Engineer: A tryptophan sits almost at the end of our target, an aggregation promoting factor-like surface protein from Lactobacillaceae, or possibly one domain of it.

The target sequence is: MNYTPKTTTTSSYSSTATGSEASAKAWIASKESGGSYSARNGQYVGKYQLSSSYLNGDYSAANQERVADNYVKSRYGSWSAAKSFWQANGWY

The starting nanobody is: QVQLQESGGGLVQPGGSLRLSCAASGDTSDLEFWGWYRQSPGKQRELVATIDDGGNTAHVYSVKGRFTISRENAKNAWYLQMNSLKPEDTGVYYCHAVTRYFEVSWGQGTQVTVSS

Computed backbone of the complex, before any changes:
Amino acid sequence: MNYTPKTTTTSSYSSTATGSEASAKAWIASKESGGSYSARNGQYVGKYQLSSSYLNGDYSAANQERVADNYVKSRYGSWSAAKSFWQANGWY
Amino acid sequence: QVQLQESGGGLVQPGGSLRLSCAASGDTSDLEFWGWYRQSPGKQRELVATIDDGGNTAHVYSVKGRFTISRENAKNAWYLQMNSLKPEDTGVYYCHAVTRYFEVSWGQGTQVTVSS
């Protein structure tokens, strides 16, 4: 009984990251939470350890993925850039 | 709408210094992330340095120890102090700001040329 709860809703979200983008996204998730959608560190929650305020009450895996993609795109332009910043600074 | 205006670019010799400034105008109340990107000819725009609402700064590895980002909240302005400049720092530098809603604003760019 080690299921993560199914997070599919009326609106599914799939990141279209491929190749190095998908690898960078997975790398950051591993560093931030070990890949766990249920991880928590104060106000930082989920797989990507983003402020809970960005999730706006929706902690589903789909929303965590959507918010993480938007956060990274707006700030760093790409997941590869976010990874480079993480490697240089220890956080993103 | 937010408008960003860079200044401070120019031509400088290797080892020299420049200070870039960005001033924001318009509806700046939702901004929470400020940065500088640069673009060399034929390359993609890359993020160079960032500062957030809490004053936390980050820099790409290639500029750490040489570049310093700072922000003056009361002036809606942020700066990039660039020291020990190298020819590979040549490019167009863009200031960049992001709202809490992930809305992005860009400056028009200022040329930095490091050449002997």
């Amino acid at each position: 009984m080690n299921y993560t709860p199914k997070t599919t809703t009326t609106s599914s979200y799939s990141s279209t990251a491929t190749g190095s983008e998908a690898s960078a996204k997975a790398w950051i998730a591993s560093k931030e939470s070990g890949g766990s959608y249920s991880a928590r560190n104060g106000q930082y929650v989920g797989k990507y350890q983003l402020s809970s305020s960005y999730l706006n009450g929706d902690y589903s895996a789909a929303n965590q993925e959507r918010v993480a993609d938007n956060y990274v795109k707006s700030r760093y332009g790409s997941w590869s850039a976010a990874k480079s910043f993480w490697q240089a600074n220890g956080w993103y | 709408q937010v408008q960003l205006q860079e200044s401070g670019g120019g031509l400088v010799q290797p080892g020299g210094s420049l200070r870039l400034s960005c001033a924001a105008s318009g509806d700046t109340s939702d901004l929470e992330f400020w940065g500088w990107y640069r673009q060399s000819p034929g390359k993609q725009r890359e993020l160079v340095a960032t500062i957030d609402d809490g004053g936390n700064t980050a820099h790409v590895y290639s500029v750490k120890g040489r570049f310093t980002i700072s922000r003056e909240n009361a002036k809606n302005a942020w700066y990039l102090q660039m020291n020990s400049l190298k020819p590979e720092d040549t490019g167009v530098y863009y200031c960049h700001a992001v709202t809490r809603y992930f809305e992005v604003s860009w400056g028009q760019g200022t040329q930095v040329t490091v050449s002997s």

Where do they meet?

Analyst: At that tryptophan, Trp91, and across helical target residues including Tyr54, Ser74, Arg75 and Phe85. Numbering is sequential along each chain, with no antibody scheme. Every structure and every effect on binding here comes from computation, not experiment.

Engineer: In the first round, does V104H make the binder less sticky?

Analyst: Yes, far less sticky, by prediction. Val104 in CDR3 rests against target Ser74. Histidine adds a hydrogen bond there and reaches target Lys73, but the binder shifts, and its Glu32 and Tyr37 lose their bonds to target Arg75. The local gain seems to cost a better overall fit.

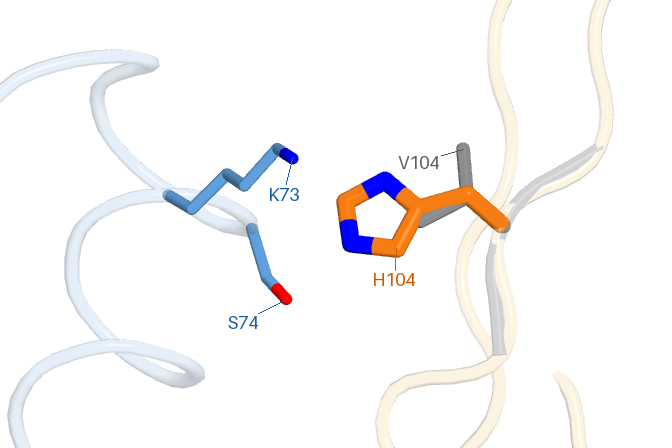
V104H beside target Lys73 and Ser74, with the old binder laid onto the new pose, the old side chain gray, the new orange and the target blue. These views use one predicted model apiece and draw its polar contacts as dashes; some don't hold up in repeat predictions, and the text doesn't count them.

Engineer: Is A58L a downgrade?

Analyst: Yes, a large predicted downgrade. Ala58 in CDR2 nestles among target Phe85, Asn89 and Trp91. With leucine, no reliable binding arrangement emerges, which suggests there is too little room.

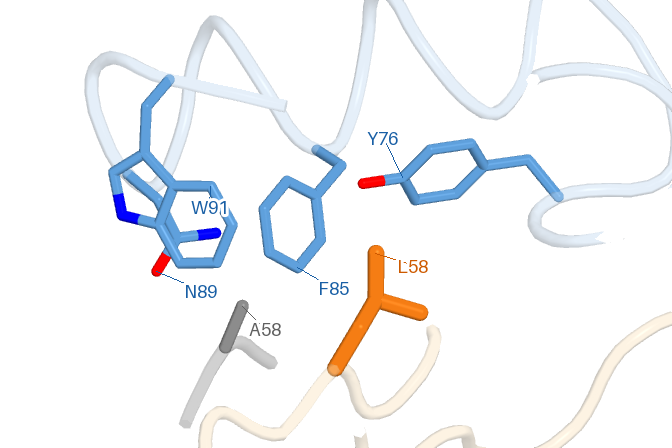
A58L with target Tyr76, Phe85, Asn89 and Trp91.

Engineer: N56R with T57I: keep or toss?

Analyst: Keep; predicted binding improves, making this the best design so far. In CDR2, Arg56 lies against target Trp91 as asparagine did. Ile57 grazes target Asn89 and Trp91, where threonine grazed only the latter. These contacts hardly explain the gain, and neither mutation can take sole credit.

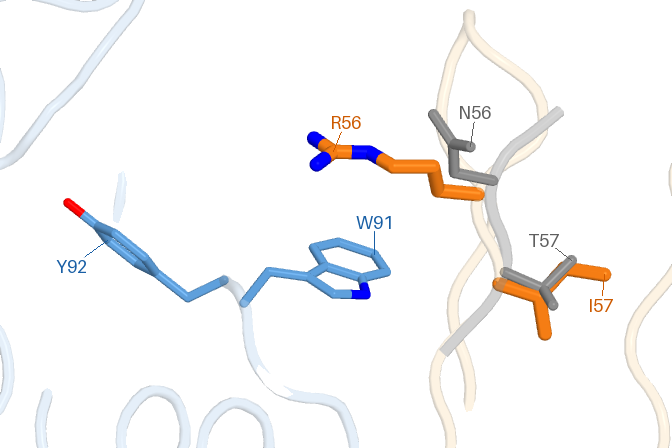
N56R and T57I with target Trp91 and Tyr92.

Engineer: On that new background, does A58L make it less sticky?

Analyst: Yes, predicted binding again falls sharply. Alanine's fit against target Phe85, Asn89 and Trp91 gives way to a complex that cannot be placed with confidence. Changing the neighbors apparently makes no room for leucine.

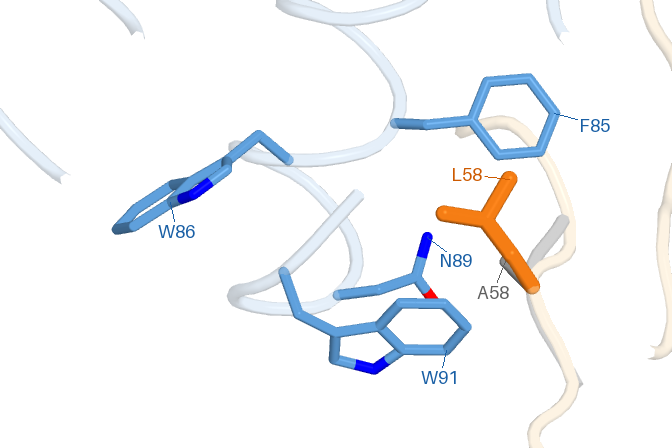
A58L laid onto the earlier design's pose, with target Phe85, Trp86, Asn89 and Trp91.

Engineer: Should E32Y count as a downgrade?

Analyst: No, essentially a lateral move in the predictions. Glu32 in CDR1 hydrogen-bonds to target Tyr54 and forms a salt bridge with target Arg75. Tyrosine retains only the packing against Tyr54, so aromatic contact may offset the lost polar bonds. Glutamate stays.

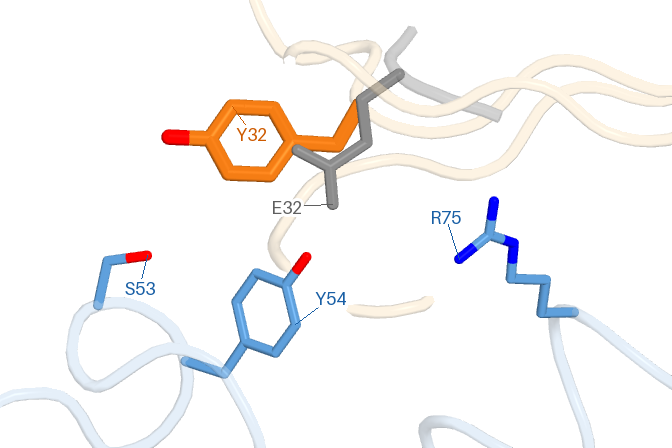
E32Y with target Ser53, Tyr54 and Arg75.

Engineer: F102R: keep or toss?

Analyst: Toss; computed binding worsens. Phe102 in CDR3 sits against target Tyr54, Val67, Asn70 and Tyr71. Arginine holds only Asn70 and Tyr71. A flexible, charged chain probably suits this largely hydrophobic patch less well than a flat ring.

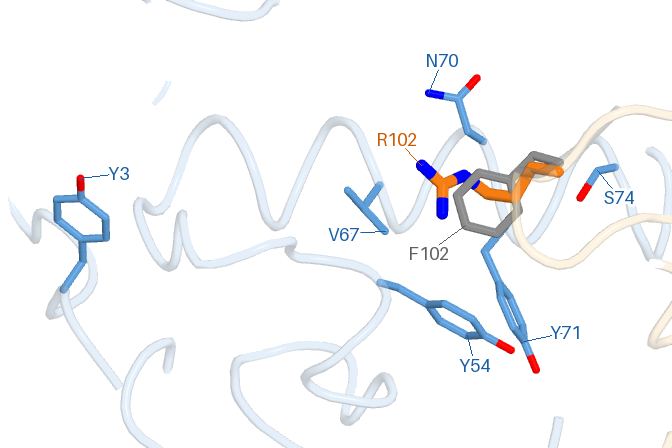
F102R with target Tyr3, Tyr54, Val67, Asn70, Tyr71 and Ser74.

Engineer: Does V98H loosen the binder's grip?

Analyst: Yes, it is predicted to. Val98 in CDR3 touches target Ser74, and histidine adds packing and a hydrogen bond with target Arg75. Binder Phe102 also gains contact with Ser74, but binder Phe33 leaves target Tyr76. That lost aromatic contact may outweigh the additions.

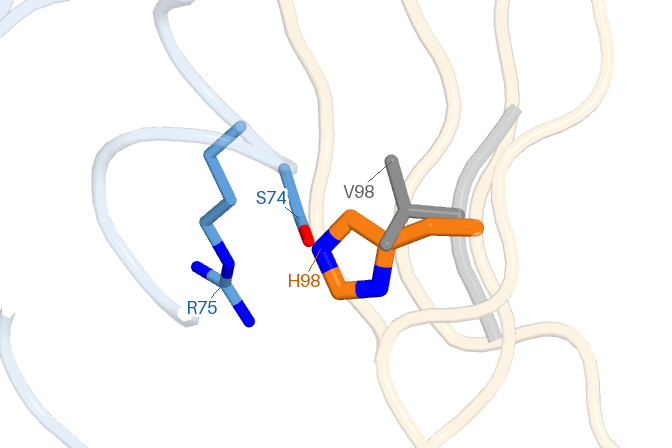
V98H with target Ser74 and Arg75.

Engineer: Is R56V a step down from the best design so far?

Analyst: No, a predicted step sideways, so arginine stays. Valine also leans on target Trp91, which suggests this contact does not need a positive charge.

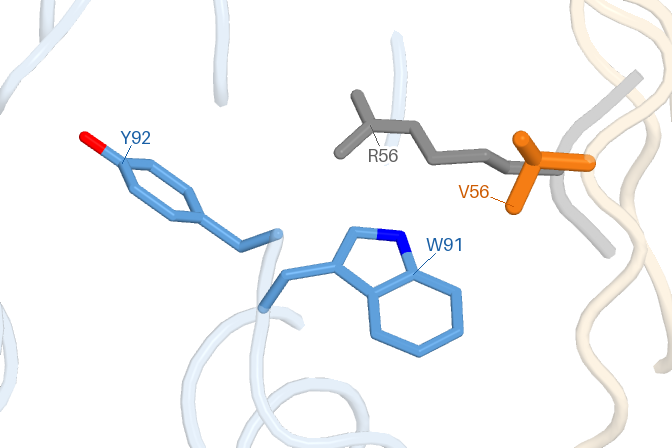
R56V with target Trp91 and Tyr92.

Engineer: I57V: keep or toss, binding-wise?

Analyst: Either; expected binding is about the same. Both side chains only skim target Asn89 and Trp91, so trimming a methyl group plausibly changes little. Isoleucine carries forward.

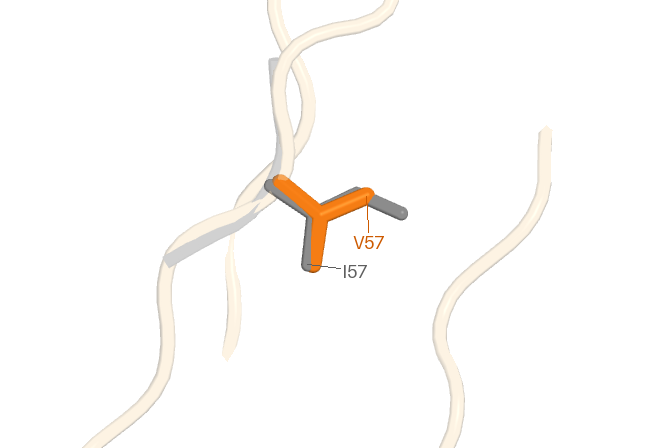
I57V, with no target residue close enough to be drawn.

Engineer: Do T50M and F102I together make it less sticky?

Analyst: Yes, less sticky as modelled. Thr50 in CDR2 only brushes target Phe85, while methionine settles against target Trp91. Ile102 keeps target Tyr54 and Asn70 but loses Val67 and Tyr71. Binder Phe33 also parts from target Tyr76, and binder Tyr61 from target Gln87 and Ala88. Losing the ring may matter, but this round cannot separate the two mutations.

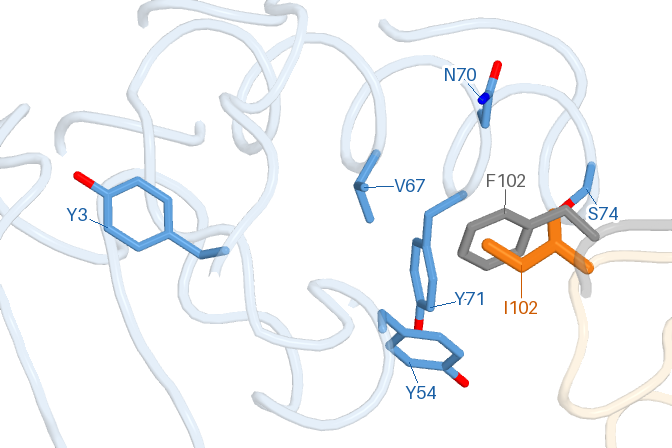
F102I with target Tyr3, Tyr54, Val67, Asn70, Tyr71 and Ser74.

Engineer: Would R100F be a downgrade?

Analyst: No, it is predicted to be about level. Either residue at this CDR3 position scarcely reaches target Tyr54, probably too little for its chemistry to count. Arginine remains.

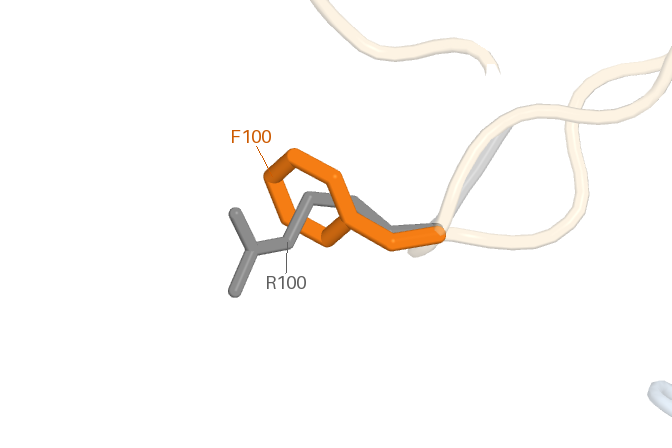
R100F, with no target residue near enough to be drawn.

Engineer: Keep or toss F102Y?

Analyst: Toss; predicted binding worsens. Tyrosine still meets target Tyr54, Asn70 and Tyr71 but loses Val67, while binder Tyr61 loses its hold on target Gln87 and Ala88. The added hydroxyl may fit poorly in this patch, so an aromatic ring alone seems insufficient.

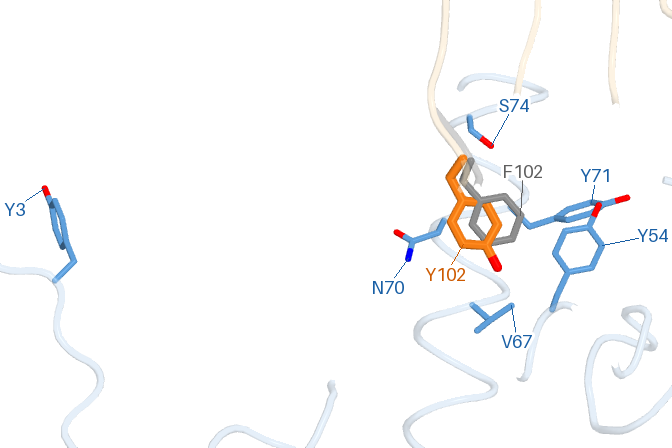
F102Y with target Tyr3, Tyr54, Val67, Asn70, Tyr71 and Ser74.

Engineer: With R56W, is the binder less sticky?

Analyst: No, about equally sticky by computation, and arginine stays. Tryptophan keeps the contact with target Trp91, while changes elsewhere may cancel out. Among them, target Arg75 trades its salt bridge with binder Glu32 for a hydrogen bond with binder Thr50, and binder Phe33 exchanges target Tyr76 for Tyr54 and Tyr71.

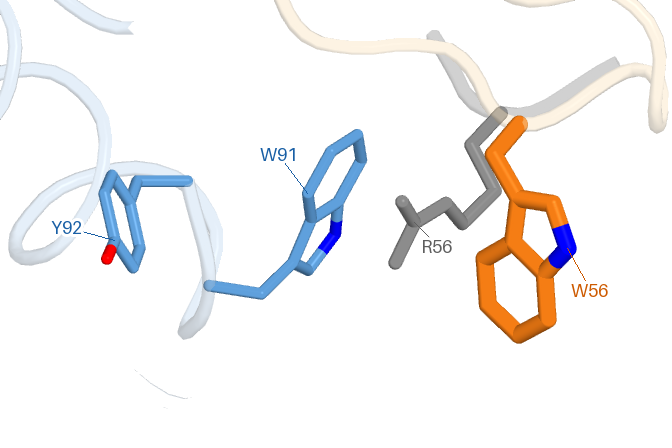
R56W with target Trp91 and Tyr92.

Engineer: Should we consider H59L a downgrade?

Analyst: No, a predicted upgrade, and it joins the best design so far. Both histidine and leucine at this CDR2 position hydrogen-bond to target Asn89 through their backbone, so the contacts leave the gain unexplained.

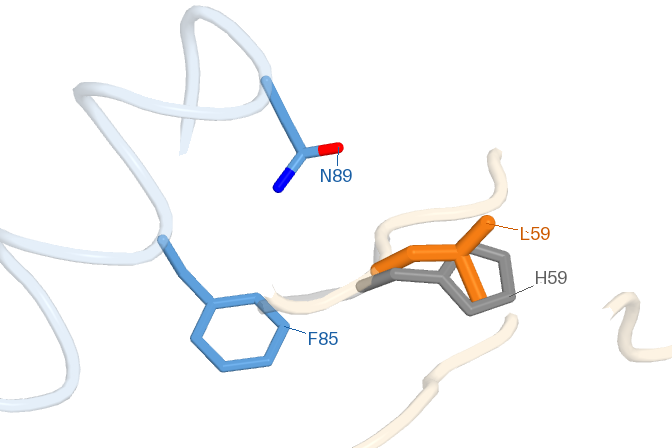
H59L with target Phe85 and Asn89.

Engineer: A58V: keep or toss?

Analyst: Toss; modelled binding is far worse. Valine keeps target Phe85 but moves from Asn89 and Trp91 to Arg75 and Tyr76 as the binder shifts. Despite some new contacts, binder Tyr37 loses its hydrogen bonds to the target backbone, and binder Glu32 loses its salt bridge. Even a small branched side chain appears too bulky here.

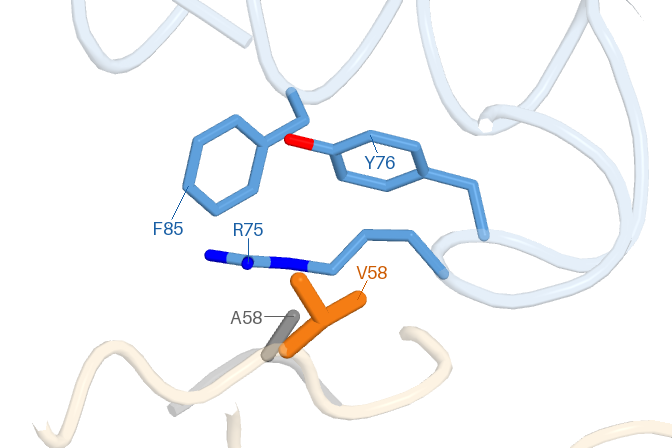
A58V with target Arg75, Tyr76 and Phe85, the old binder laid onto the new pose.

Engineer: Does A58G make it less sticky?

Analyst: No, it is predicted to become stickier, and glycine carries forward. Without the methyl group, position 58 only grazes target Phe85, Asn89 and Trp91. Binder Phe33 now reaches Trp91, and binder Thr50 presses on Phe85 as binder Val60 leaves it. Less bulk probably lets neighboring residues settle against those rings, which fits the leucine and valine results.

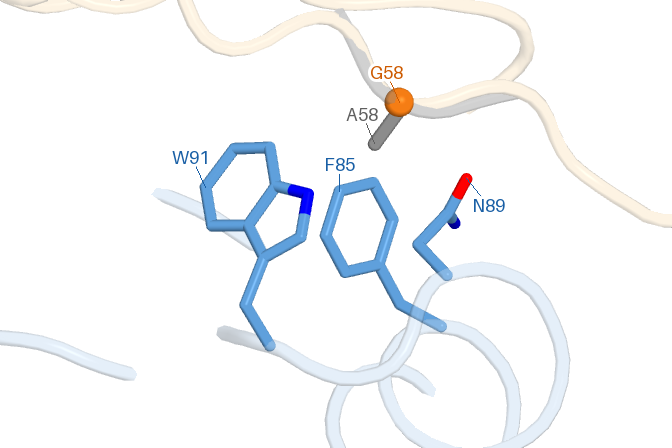
A58G with target Phe85, Asn89 and Trp91.

Engineer: Is R56M a downgrade?

Analyst: No, the prediction is essentially level, so arginine stays. Methionine also rests on target Trp91, although binder Phe33 loses its contact with that ring. Position 56 seems to accept quite varied side chains.

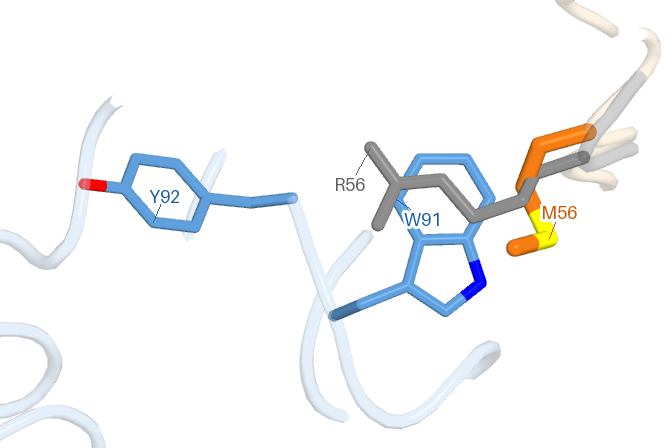
R56M with target Trp91 and Tyr92.

Engineer: Which design is best overall?

Analyst: The one carrying N56R, T57I, A58G and H59L, all in CDR2. It is predicted to bind far better than the start, with a confidently modelled interface.

Its sequence is: QVQLQESGGGLVQPGGSLRLSCAASGDTSDLEFWGWYRQSPGKQRELVATIDDGGRIGLVYSVKGRFTISRENAKNAWYLQMNSLKPEDTGVYYCHAVTRYFEVSWGQGTQVTVSS

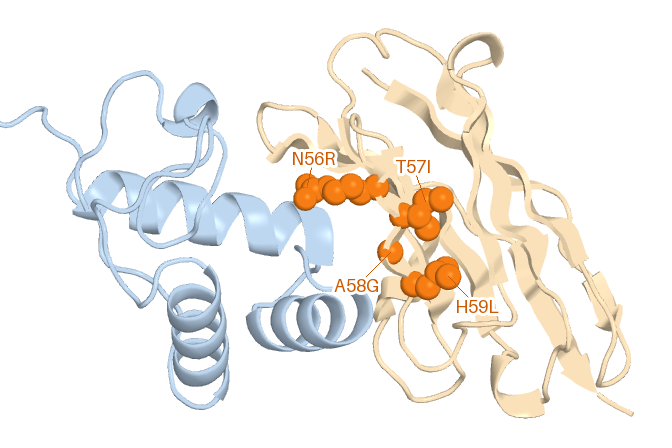
The whole final complex, with the target pale blue, the binder pale orange and side chains that differ from the start as orange spheres.

Engineer: What does this target want from a binder?

Analyst: The predictions favor close packing around its aromatic residues. Binder position 102 does best with phenylalanine, facing target Tyr54, Val67, Asn70 and Tyr71. Position 58 does best with glycine, with binder Phe33 and Thr50 meeting target Trp91 and Phe85. Leucine is favored over histidine at 59. Arginine, valine, tryptophan and methionine serve about equally at 56, as do isoleucine and valine at 57.

In the favored pose, binder Tyr37, His96, Tyr61 and Lys64 also hydrogen-bond to the target backbone, though no round mutates them. The predictions argue against bulk at 58, arginine or tyrosine at 102, and histidine in place of the compact valines at 98 and 104, where a new hydrogen bond comes with losses elsewhere.